A protein surface that mixes exposed rings with charged side chains poses a double problem: a binder must cover the nonpolar groups while compensating any polar ones it shields from water. The site considered here, spread over the strands, loops and helical surface of an IraD/Gp25-like domain-containing protein from Actinomycetota, was of this kind.

Target sequence: MTEDEFIGRGWAFPFDVTSNGTIATVGGVRKVEQAMTLVLSTYPGERPFRPAFGAKLRDFVFEGATPVVFAQIQREVHDSLAMWEPRVTVRDVFVHPDEHQENLLNIDITYLVKGENDPRNLVHPFYTIPDEGDY

Starting nanobody (VHH) sequence: EVQLVESGGGVVQPGGSLRLSCAASGFIDSINVMYWYRQAAGIERELIASIFSNGKTYYVDSVKGRFTISRDNSENTMYLQMNSLRAEDTGLYYCAARVRARGSDVFIRYWGQGTLVTVSS

All structures and outcomes below were computed, and none was measured in the laboratory. Each variant added one nanobody mutation to the working design, meaning the best design so far, and was compared with it. Numbering runs sequentially along each chain and follows no antibody scheme.

## Variant 1: Y58D

Carrying Y58D in CDR2, the binder was predicted to bind worse than the starting design. An aromatic ring had become a short acid, but neither molecule could be placed reliably on the target, so no contact explained the decline.

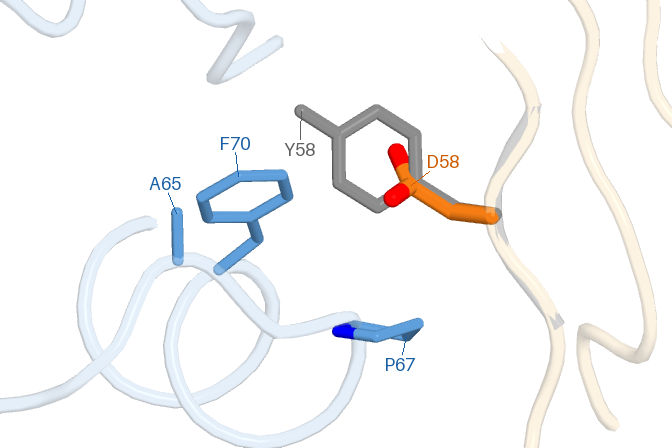
Y58D is shown near target A65, P67 and F70, with the old binder laid onto the new pose (old side chain gray, new orange, target residues blue). Each close-up shows one of several predicted models, with close polar atoms joined by dashes; the description keeps to bonds found in a majority of the models.

## Variant 2: R98I

The predicted effect of R98I on binding was negative. This CDR3 mutation exchanged a long, positive side chain for a branched hydrocarbon. Both poses were again uncertain, leaving the cause open, and the starting design was kept.

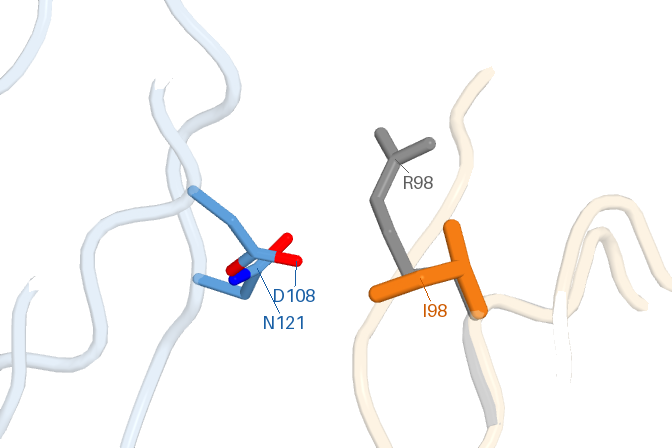
R98I appears with target D108 and N121, the old binder superimposed on the new pose.

## Variant 3: Y58G

Engineered into the working design, Y58G loosened predicted binding. There was still no dependable pose to inspect. Since both glycine and aspartate fell short, the tyrosine side chain probably contributed something useful, and it stayed.

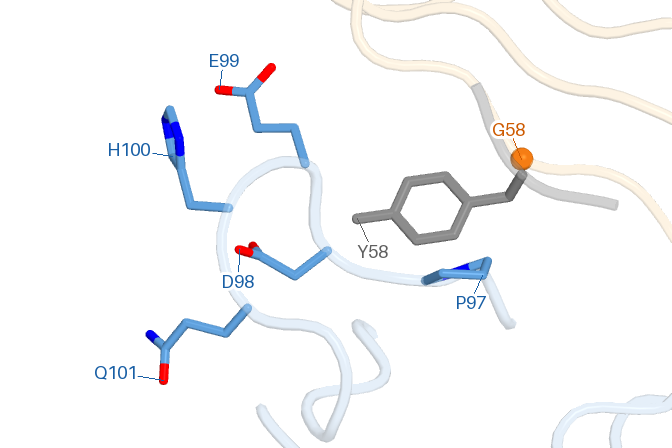
Y58G is shown with target residues P97 through Q101.

## Variant 4: N54S

With N54S in CDR2, the binder was predicted to bind better than the working design. A credible pose now emerged, in which S54 hydrogen-bonded to E99 in a target loop. Serine's short side chain may have presented a donor to this acidic residue more comfortably than asparagine could. The variant became the working design.

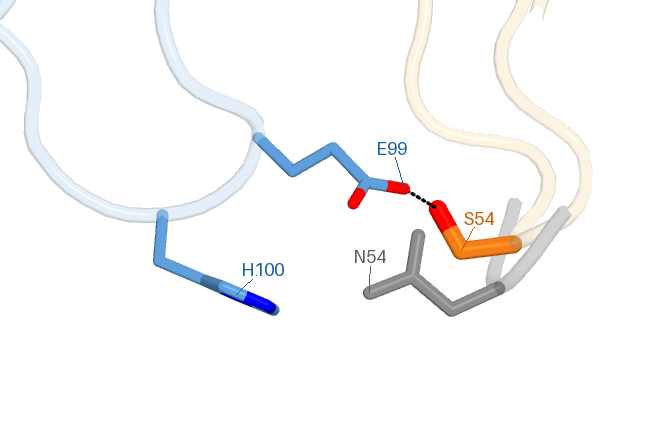
N54S is shown beside target E99 and H100.

## Variant 5: R98P

The computed effect of R98P on binding was strongly negative. Binder R98 had rested against target strand residues F94 and D108, forming a salt bridge with the latter. With proline, the model no longer settled on a reliable arrangement. Losing the charge and constraining the backbone could both have contributed.

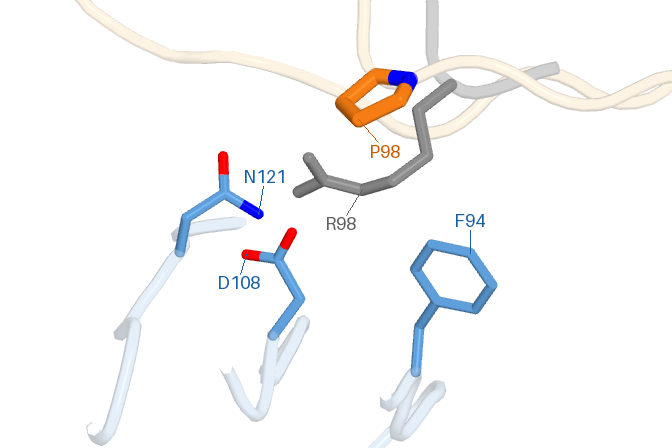
R98P appears with target F94, D108 and N121.

## Variant 6: S54M

Introducing S54M weakened modelled binding. Methionine lay against target E99 but gave up serine's hydrogen bond to it. Together with the asparagine result, this suggested that the position suited a side chain both small and polar. Serine was retained.

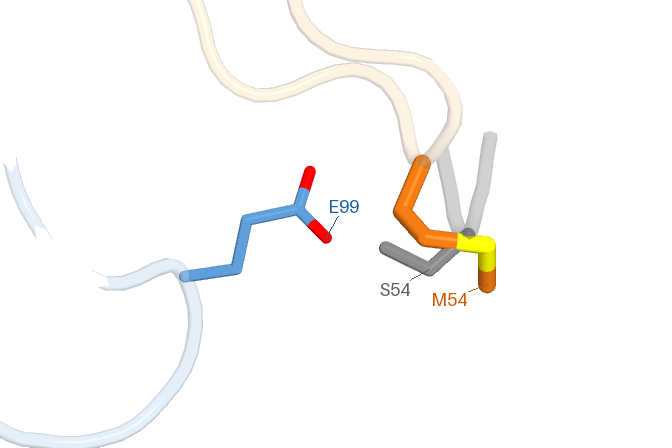
S54M is shown next to target E99.

## Variant 7: I108L

Carrying I108L in CDR3, the binder was expected to bind much like the working design. Both isomers leaned on target loop residue P119, which apparently accepted either hydrocarbon shape. Binder R98 lost its contact with target F94 at no evident net cost. Isoleucine stayed.

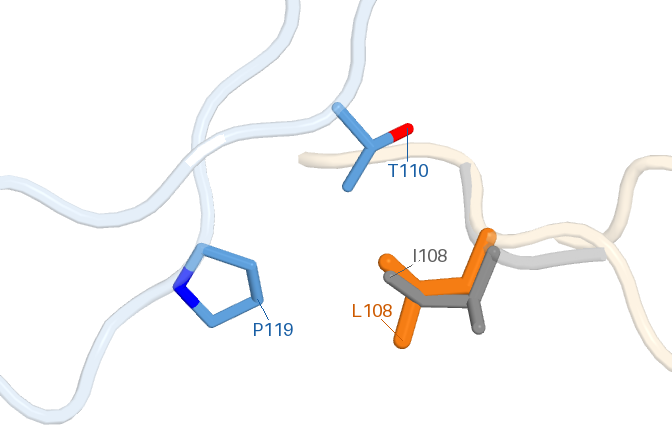
I108L appears with target T110 and P119.

## Variant 8: V33L

The predicted effect of V33L on binding was strongly positive. Valine at this CDR1 position had only grazed target F94, whereas leucine nestled against both F94 and its strand neighbour H96. Binder S50 also gained packing and a hydrogen bond with H96. Leucine's extra reach probably filled a gap over the two rings. V33L joined N54S in the working design.

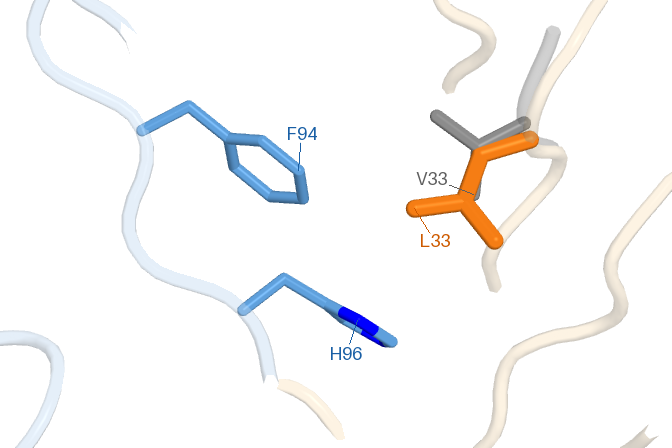
V33L is shown with target F94 and H96.

## Variant 9: R98Q

Built into the new working design, R98Q loosened predicted binding. Glutamine still touched target F94, but offered D108 only a hydrogen bond where arginine had supplied packing and a salt bridge. A neutral donor seemed an incomplete substitute for positive charge, and arginine was kept.

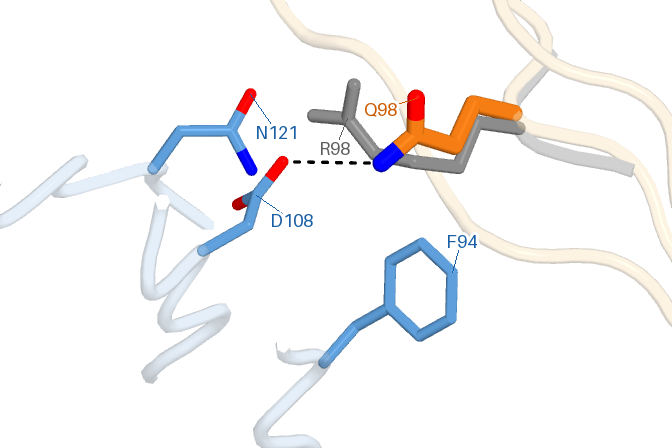
R98Q is shown among target F94, D108 and N121.

## Variant 10: S50H

Bearing S50H in CDR2, the binder was predicted to bind worse than the working design. Serine had sat close to target H96 and hydrogen-bonded to it, while histidine merely brushed H96 and P97. Binder R98 also slipped away from target F94. The larger ring may have been unable to fit where the hydroxyl had.

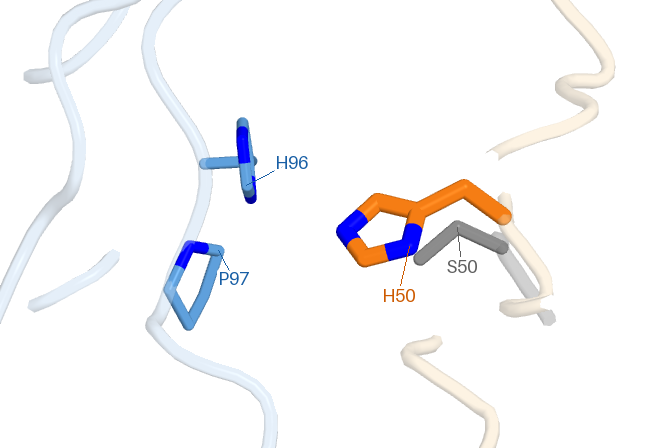
S50H appears beside target H96 and P97.

## Variant 11: L33T

The modelled effect of L33T on binding was negative. Leucine's contacts with target F94 and H96 disappeared, threonine made no consistent ones of its own, and binder R98 lost its packing against target D108. Threonine, like valine, is short and branches near the backbone, which supported the inference that reach mattered here.

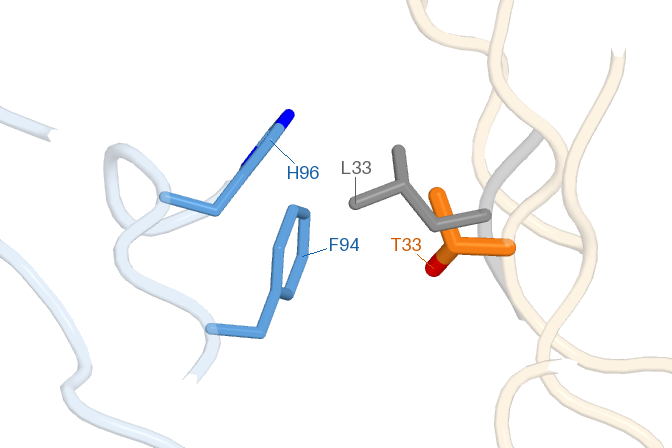
L33T is shown with target F94 and H96.

## Variant 12: R98Y

Placed in the working design, R98Y greatly weakened predicted binding. Tyrosine still lay against target F94 and D108 but could not form the salt bridge. Target H96 also lost its hydrogen bond to binder S50 and its packing with S50 and F52. Beyond removing the charge, the rigid ring may have shifted the neighbouring interface.

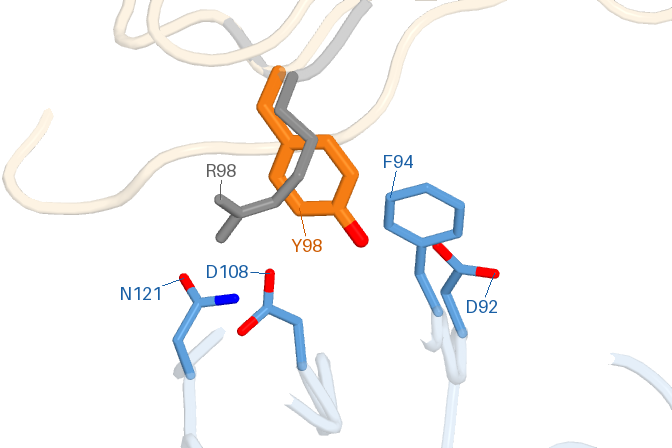
R98Y appears with target D92, F94, D108 and N121.

## Variant 13: F52R

Carrying F52R in CDR2, the binder was expected to bind far worse than the working design. Phenylalanine had pressed against target H96 and E99, whereas the arginine variant had no trustworthy pose. Although E99 offered a possible charge partner, a flat nonpolar surface seemed more valuable here.

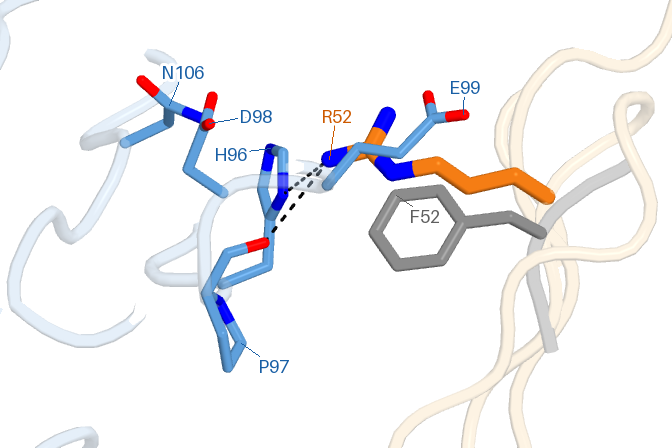
F52R is shown with target H96 through E99 and N106.

## Variant 14: Y35R

The computed effect of Y35R on binding was strongly negative. This CDR1 tyrosine had contacted target F94, and after its replacement the binder's position became uncertain. A flexible, charged side chain was presumably a poor substitute in that pairing of aromatic rings.

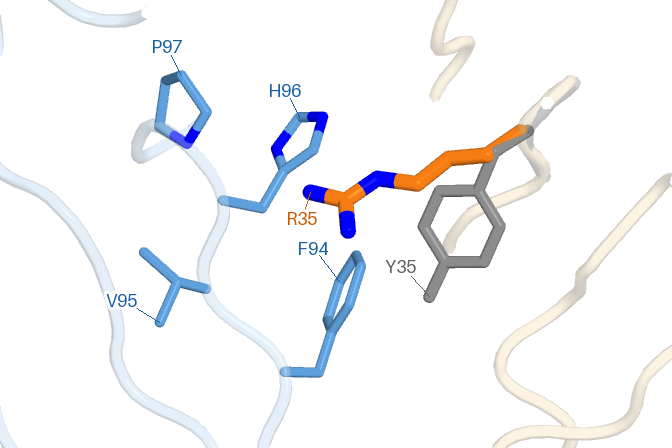
Y35R appears with target F94 through P97, the variant overlaid on the earlier design's pose.

## Variant 15: R109K

Engineered into CDR3, R109K sharply loosened predicted binding. Arginine had formed a salt bridge with target D92 while lying against F94. Lysine kept the bridge and packed against D92, but lost F94, and binder V106 parted from target P119 and R120. Charge alone thus seemed insufficient, and arginine's longer, flat-ended side chain may have helped position the loop. Arginine was retained.

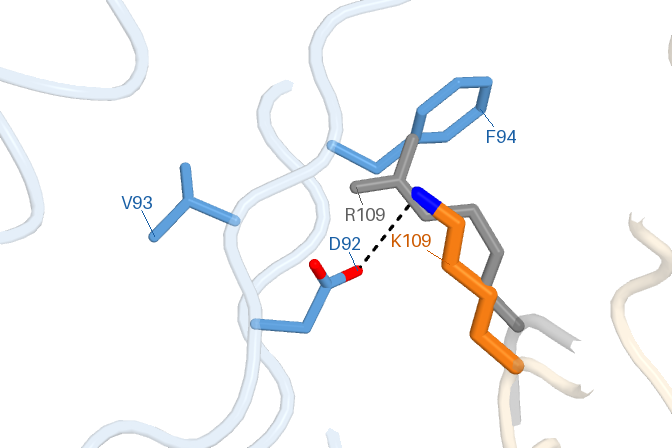
R109K is shown beside target D92, V93 and F94.

## What the predictions favored

The best design overall carried V33L+N54S. It was predicted to bind far better than the starting design, with moderate confidence in the modelled interface.

Final sequence: EVQLVESGGGVVQPGGSLRLSCAASGFIDSINLMYWYRQAAGIERELIASIFSSGKTYYVDSVKGRFTISRDNSENTMYLQMNSLRAEDTGLYYCAARVRARGSDVFIRYWGQGTLVTVSS

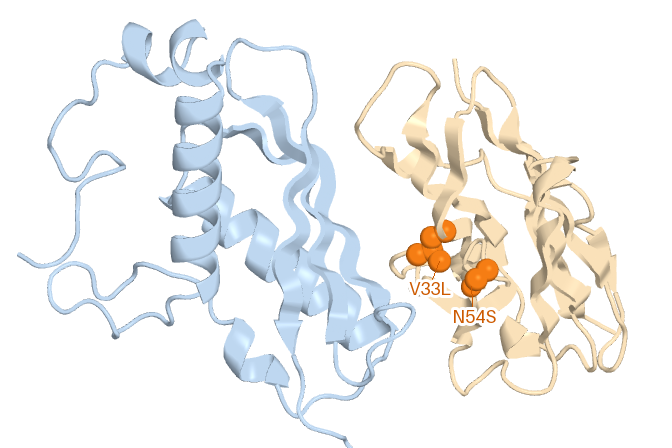
The whole final complex is shown with the target pale blue, the binder pale orange and the side chains that differ from the start as orange spheres.

The predictions favored a binder that covered target F94 and H96 with nonpolar side chains of sufficient reach: leucine at 33 and aromatic rings at 35 and 52. They also favored arginine at binder positions 98 and 109, each touching F94 while pairing with a target acid, D108 and D92 respectively. Small hydroxyl side chains suited binder positions 50 and 54, which hydrogen-bonded to target H96 and E99.

Tyrosine was preferred at binder position 58, where in the final model it met target F70 and P97 and hydrogen-bonded to the backbone of A65. Binder position 108 accepted isoleucine or leucine against target P119. Other contacts were never probed by mutation, including framework L47 and V60 on the target helix, binder K56 at target E99, and binder V106 and F107 along target P119 to N121.

The changes to avoid, by these predictions, were shortening binder residue 33, enlarging either serine, trading the interface rings for charged residues or glycine, and replacing either arginine, even where the substitute kept the packing or the charge.